# Design review: a nanobody against an archaeal winged helix-turn-helix domain

The surface this nanobody covers runs from the end of one helix, through a short loop, and along the next helix into the loop beyond. It belongs to a winged helix-turn-helix domain-containing protein from a Thermoproteota archaeon. All structures and binding outcomes here are computed, not measured.

Target sequence: MYRSKLQICIEILCALASNGAMNLMWLRTTVELEKTHLIQHLKLLTNHNLVEKQNLGSNNGVYVVTKRGLTVLKVVSPIIKEAHKIQLRDFKAISGVLTVAGY

Starting nanobody: EVQLVESGGGLVQAGGSLRLSCAASGRTSSIKYTGWFRQAPGKERTFVARIKSSDGSTYYADSVKGRFTISRDNAKNTVYLQMNSLKPEDTAIYYCAALVRLGPGQSAEYWGQGTQVTVSS

Computed backbone of the complex, before any changes:
Amino acid sequence: MYRSKLQICIEILCALASNGAMNLMWLRTTVELEKTHLIQHLKLLTNHNLVEKQNLGSNNGVYVVTKRGLTVLKVVSPIIKEAHKIQLRDFKAISGVLTVAGY
Amino acid sequence: EVQLVESGGGLVQAGGSLRLSCAASGRTSSIKYTGWFRQAPGKERTFVARIKSSDGSTYYADSVKGRFTISRDNAKNTVYLQMNSLKPEDTAIYYCAALVRLGPGQSAEYWGQGTQVTVSS
């Protein structure tokens, strides 16, 4: 089952928004992604300040969604939902993820 | 607060089966995910399987797909891991863990003490 980069990024943002801070192990199981691929997407999100990695004196640290990341979810949600209505393939799955997360 | 207690570990020959149990108590209605993780000697802890409380959907590590089945008995607040076709490589301490909702945008993880599974050749 293939997911677009956009879908994976939205899933990560929604998981962090819904659960708060998460370590890599739980985040991986929540978004159902291999560790290497998850790290690649997290690097993209942290580079754009949508997610922040916090090292809280533990081995692995935790990830949190930033204020900018939350704003992206709120702005993107109506756009994705309209695109889903005109049956653009990738947006059906993303719209569902946004809805479950409360966006 | 959630407490998790694993049981069902033991010694078994390769090709055999075991069923692990994870009994939850406390604020069990707030559990979002329950999962099994394992740690072999000298290795880091790795994911095995998890079940989502809201709809019962499951997710497995590739190394156990087709051999292990995670399931839940809601009446007993217990999650099971049925382990079939066991291999020596499955030898590890198996941990039950839960991700628990504390409030909006807040969750915490809780862990059991672990149960030893040893698969002899």

Numbering is sequential along each chain and follows no antibody scheme. In the starting model, target Trp26 is surrounded by binder Tyr33, Phe37, Ala97, Leu99 and Glu109. To one side, target Asn19 meets CDR1 and CDR3; to the other, target Thr29 and Glu32 meet CDR2. Each mutant is built on, and compared with, the baseline, meaning the best design so far.

## 1. Y59A

Once Y59A is made, the binder is predicted to grip the target more loosely than the baseline does. Binder Tyr59, in CDR2, lays its ring against target Thr29 and Glu32. Alanine keeps only a methyl group, and the mutant has no reliable bound structure. Lost cover over those residues is a likely cause. The change is dropped.

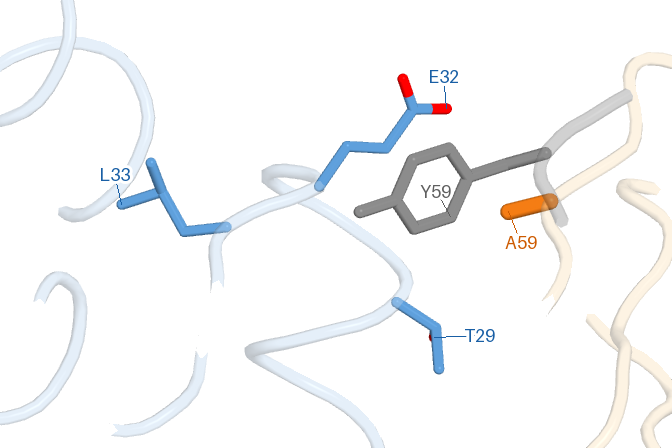
Y59A beside target Thr29, Glu32 and Leu33, with the old side chain gray, the new one orange and target residues blue. Each close-up shows one of several predicted models, with close polar atoms joined by dashes; the text counts only contacts that most of the models share.

## 2. Y33M and Y59K

I'd call Y33M with Y59K a loser for predicted binding. In the baseline, CDR1 Tyr33 rests on target Trp26 and Thr30, while Tyr59 covers target Thr29 and Glu32. Both rings give way to flexible chains, and the model cannot place the binder with confidence. Lysine might in principle pair with Glu32, but nothing here supports that. Neither change can be blamed alone, and neither is kept.

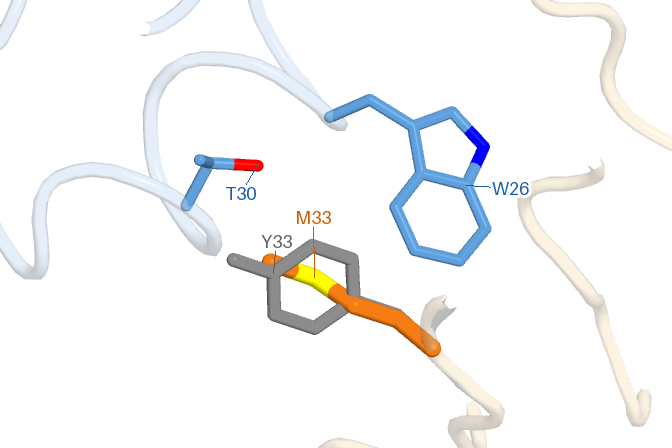
Y33M near target Trp26 and Thr30, with the mutant laid onto the earlier design's pose.

## 3. R50Q

At a quick pass, R50Q seems to hurt predicted binding badly. CDR2 Arg50 forms a salt bridge with target Glu32 and a hydrogen bond to the backbone of target Thr29. Glutamine can donate hydrogen bonds, but it is shorter and uncharged, and no trustworthy complex emerges. The site probably needs arginine's reach and positive charge together. Arg50 stays.

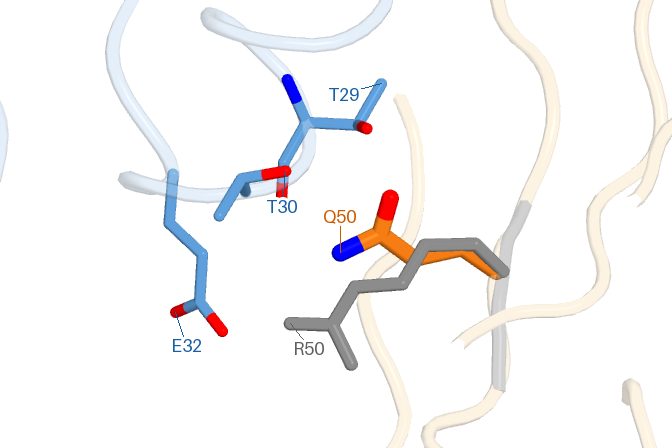
R50Q near target Thr29, Thr30 and Glu32, superimposed on the earlier design's pose.

## 4. E109W

Per the model, binding after E109W moves sharply downward. CDR3 Glu109 hydrogen-bonds to target Asn23 and Trp26 and also lies against the Trp26 ring. Tryptophan cannot accept hydrogen bonds as a carboxylate does, and it needs much more room. Either difference could explain why the mutant finds no dependable binding position. The baseline stands.

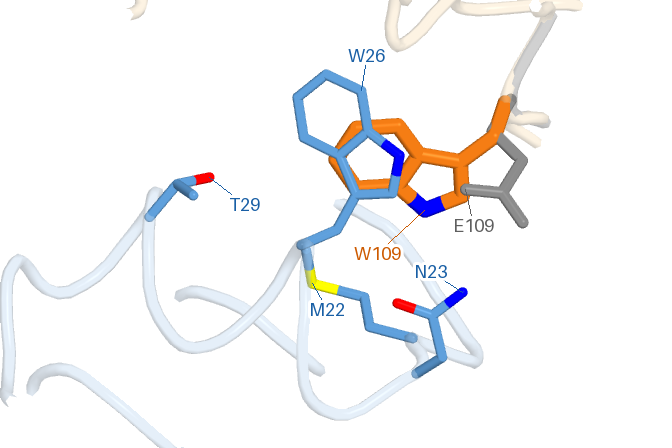
E109W near target Met22, Asn23, Trp26 and Thr29, shown on the earlier design's pose.

## 5. Y59M

For Y59M, the predicted outcome is a large loss of affinity. Methionine is hydrophobic and fairly long, but lacks the flat face that binder Tyr59 presents to target Thr29 and Glu32, and the modelled complex becomes uncertain. Lost bulk cannot be the whole story, since the smaller alanine costs less; the contacts do not explain that order. The change is discarded.

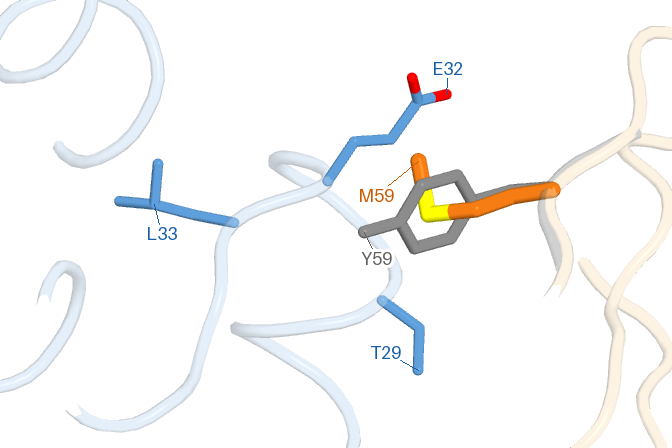
Y59M near target Thr29, Glu32 and Leu33, overlaid on the earlier design's pose.

## 6. G35W and Q106T

With G35W and Q106T in place, the binder is expected to hold the target more loosely than the baseline does. CDR1 Gly35 only grazes target Trp26, and CDR3 Gln106 only brushes target Ser18, Asn19 and Gly20. The mutant has no convincing bound arrangement. A tryptophan may crowd the space that glycine leaves beside Trp26, though a branched threonine could equally disturb CDR3. Both changes are dropped.

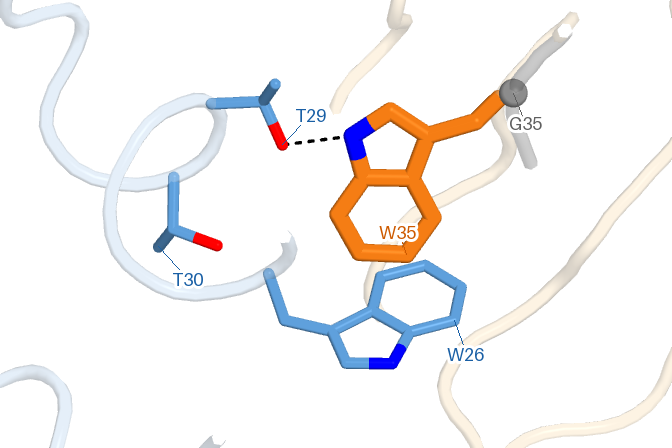
G35W near target Trp26, Thr29 and Thr30.

## 7. Y59H

I'd count Y59H as a loser for computed binding. Histidine keeps a flat ring at this CDR2 position, but a smaller, more polar one, and its placement against target Thr29 and Glu32 cannot be established. Taken with alanine and methionine, this suggests a fit that depends on tyrosine's particular size and shape. Tyr59 stays.

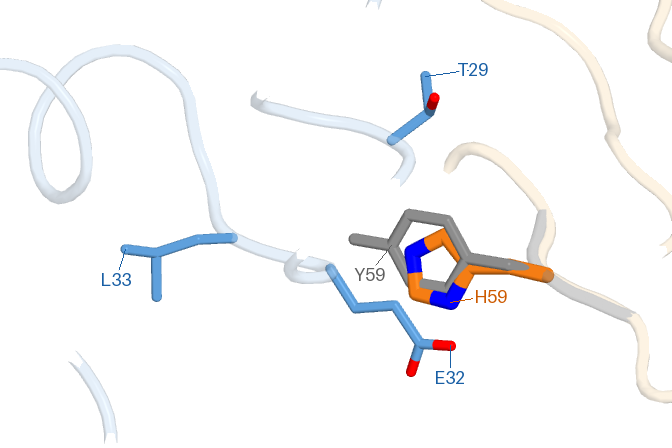
Y59H near target Thr29, Glu32 and Leu33, laid onto the earlier design's pose.

## 8. A98L

On a first look, A98L seems binding-neutral in the prediction. CDR3 position 98 makes only glancing contact with target Trp26, whether it holds alanine or leucine. Elsewhere, binder Tyr33 gains a hydrogen bond to target Thr30, and binder Arg101 and Ser107 settle against target Asn19 and Ala21, respectively. Meanwhile, binder Lys32 loses its hydrogen bond to Asn19, and Glu109 its bond to Trp26. These shifts may simply cancel. The change is not adopted.

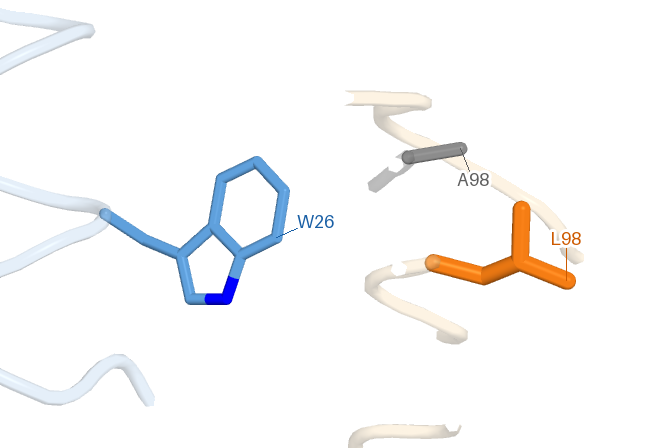
A98L beside target Trp26.

## 9. A108S

In the model, binding after A108S moves neither up nor down. Neither alanine nor serine at this CDR3 position makes lasting contact with the target, so the added hydroxyl presumably has nothing there to engage. The starting design remains the baseline.

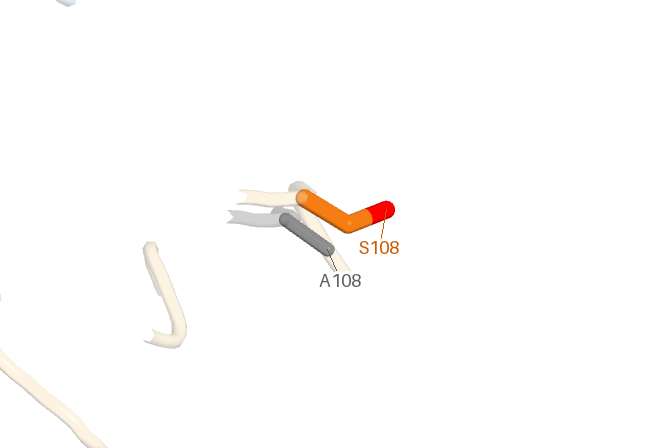
A108S, with no target residue close enough to be drawn.

## 10. K32R

The predicted outcome of K32R is a gain of affinity. CDR1 Lys32 hydrogen-bonds to target Asn19; arginine keeps that bond and also packs against the residue, plausibly because its flat guanidinium group offers more surface. Nearby, binder Tyr33 picks up contact with target Met22 and a hydrogen bond to Thr30, and binder Arg50 closes onto target Thr29. The hydrogen bond from binder Glu109 to target Trp26 is lost, apparently at a tolerable cost. This mutant becomes the baseline.

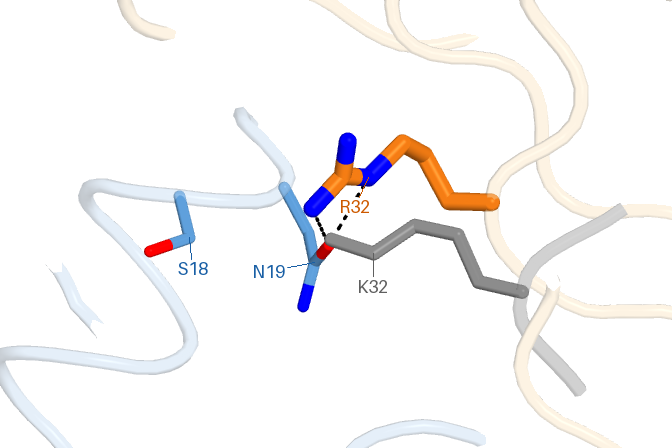
K32R beside target Ser18 and Asn19.

## 11. Y33R and Y59F

Once Y33R and Y59F are made, the predicted grip is far looser than the baseline's. Binder Tyr33 now touches target Asn19, Met22, Trp26 and Thr30, hydrogen-bonding to Asn19 and Thr30. Arginine brings a charge to this largely nonpolar patch, while phenylalanine removes the hydroxyl from the ring over target Thr29 and Glu32. No reliable complex results. The charge is a reasonable suspect, but this pair cannot show whether the hydroxyl matters. Neither change is kept.

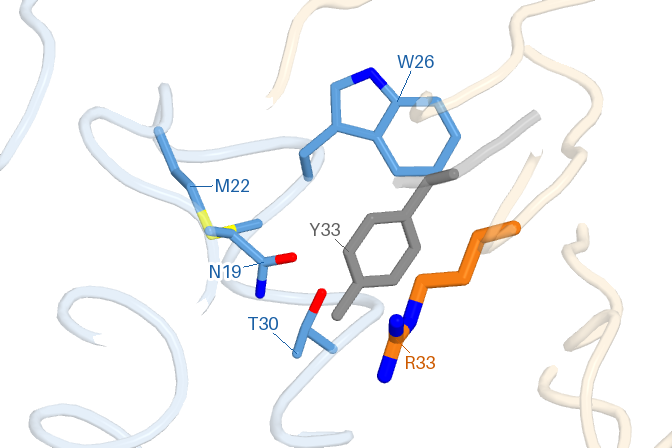
Y33R near target Asn19, Met22, Trp26 and Thr30.

## 12. R32Y and E109I

I'd call R32Y with E109I a heavy loser for modelled binding. In the baseline, binder Arg32 bonds to and leans on target Asn19, and binder Glu109 hydrogen-bonds to target Asn23. Tyrosine changes the charge and shape of the former, while isoleucine's side chain cannot hydrogen-bond at all. The binder's position becomes uncertain. The loss agrees with E109W in suggesting a need for a polar partner at Asn23, although R32Y may contribute. Both are dropped.

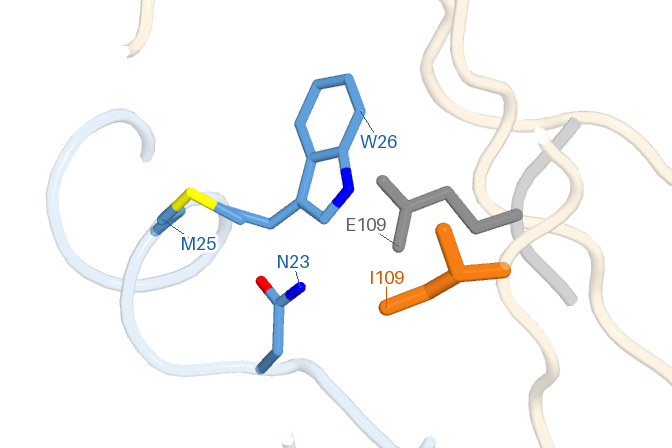
E109I near target Asn23, Met25 and Trp26.

## 13. L99V

At first glance, L99V seems to do serious harm to predicted binding. CDR3 Leu99 nestles against target Met22 and Trp26. Valine is also hydrophobic, but is a carbon shorter and branches nearer the backbone, and the mutant yields no credible bound structure. It probably cannot reach far enough to fill that space. Leu99 stays.

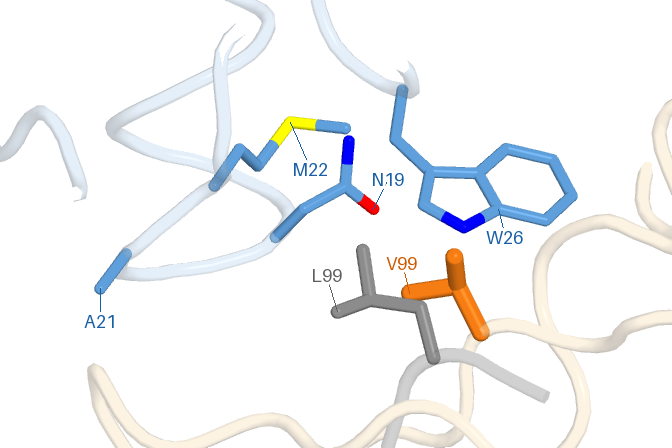
L99V near target Asn19, Ala21, Met22 and Trp26.

## 14. K52M and A98V

According to the model, binding after K52M and A98V moves upward. CDR2 Lys52 hardly reaches target Thr30, whereas methionine packs against it, an uncharged chain that should suit threonine's methyl group. CDR3 Val98 skims target Trp26 just as alanine does, and binder Glu109 regains its hydrogen bond to Trp26. Met52 offers the more visible explanation, but neither change is tested alone, so the credit belongs to the pair. Both enter the baseline.

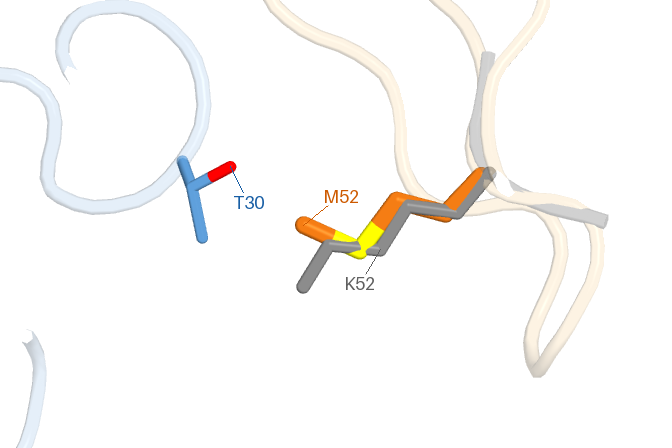
K52M beside target Thr30.

## 15. Y33I

Y33I carries a predicted gain of affinity. Binder Tyr33 hydrogen-bonds to target Asn19 and Thr30 and packs against Met22, Trp26 and Thr30; isoleucine keeps only the Trp26 contact. Binder Arg50, however, gains a hydrogen bond to the backbone of target Thr30. A compact hydrophobic side chain may let the surfaces seat better, though the contacts explain the gain only in part. The tyrosine's hydrogen bonds are evidently dispensable in this model. Ile33 joins the baseline.

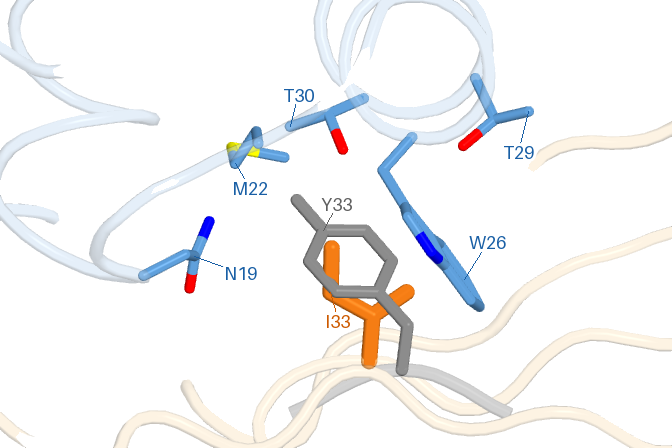
Y33I among target Asn19, Met22, Trp26, Thr29 and Thr30.

## 16. I33S and G35M

After I33S and G35M, the binder is expected to grip the target far more loosely than the baseline does. Serine removes the hydrophobic bulk that binder Ile33 sets against target Trp26, while methionine adds bulk where Gly35 scarcely meets the same ring. The model settles on no dependable complex. A gap in one place, crowding in the other, or both could be responsible. Neither change is kept.

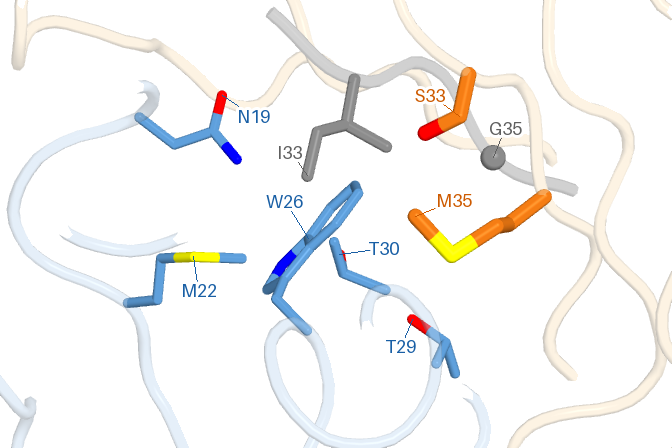
I33S and G35M near target Asn19, Met22, Trp26, Thr29 and Thr30.

## The resulting design

The best design overall is mutant 15, which carries K32R, Y33I, K52M and A98V. Its predicted binding is far better than the starting nanobody's, and its interface is modelled with confidence.

Final sequence: EVQLVESGGGLVQAGGSLRLSCAASGRTSSIRITGWFRQAPGKERTFVARIMSSDGSTYYADSVKGRFTISRDNAKNTVYLQMNSLKPEDTAIYYCAVLVRLGPGQSAEYWGQGTQVTVSS

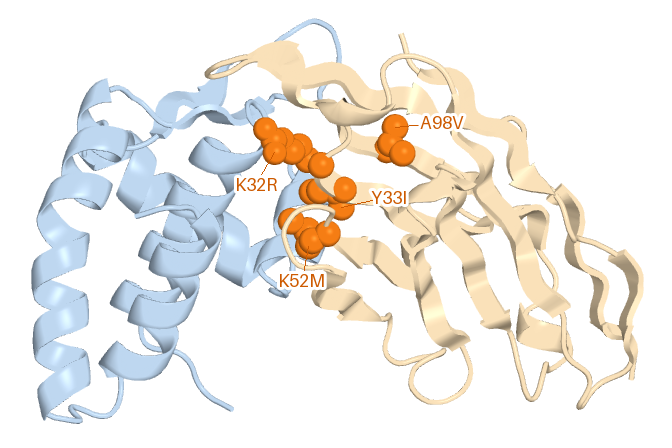
The whole final complex, with the target pale blue, the binder pale orange and side chains that differ from the start as orange spheres.

## What this target wants from a binder

The predictions favor a close-fitting hydrophobic surround for target Trp26. Binder Ile33, Phe37, Ala97 and Leu99 provide it, with Leu99 also reaching target Met22. Framework Phe37 and Trp111 cover target Met25, and Phe47 covers Thr29, although these binder positions and Ala97 are untested.

Around target Thr29, Thr30 and Glu32, the models favor binder Arg50 for its salt bridge and backbone hydrogen bonds, and Tyr59 for its broad ring. Met52 packs on Thr30, with the caveat that its benefit is seen only alongside Val98. At target Asn19, arginine is preferred to lysine at binder position 32; in the final model it packs there, as does Arg101, without its earlier hydrogen bond. Binder Ser107 bonds to the backbone of target Ala21, and Glu109 supplies a hydrogen-bond acceptor for target Asn23 and Trp26.

The predictions argue against shortening Leu99, neutralizing Arg50, replacing Tyr59 or making position 109 hydrophobic. Bulk at position 35, and arginine or serine at 33, also look unfavorable, though only in paired changes. Positions 98 and 108 appear tolerant, but offer little direct contact with the target.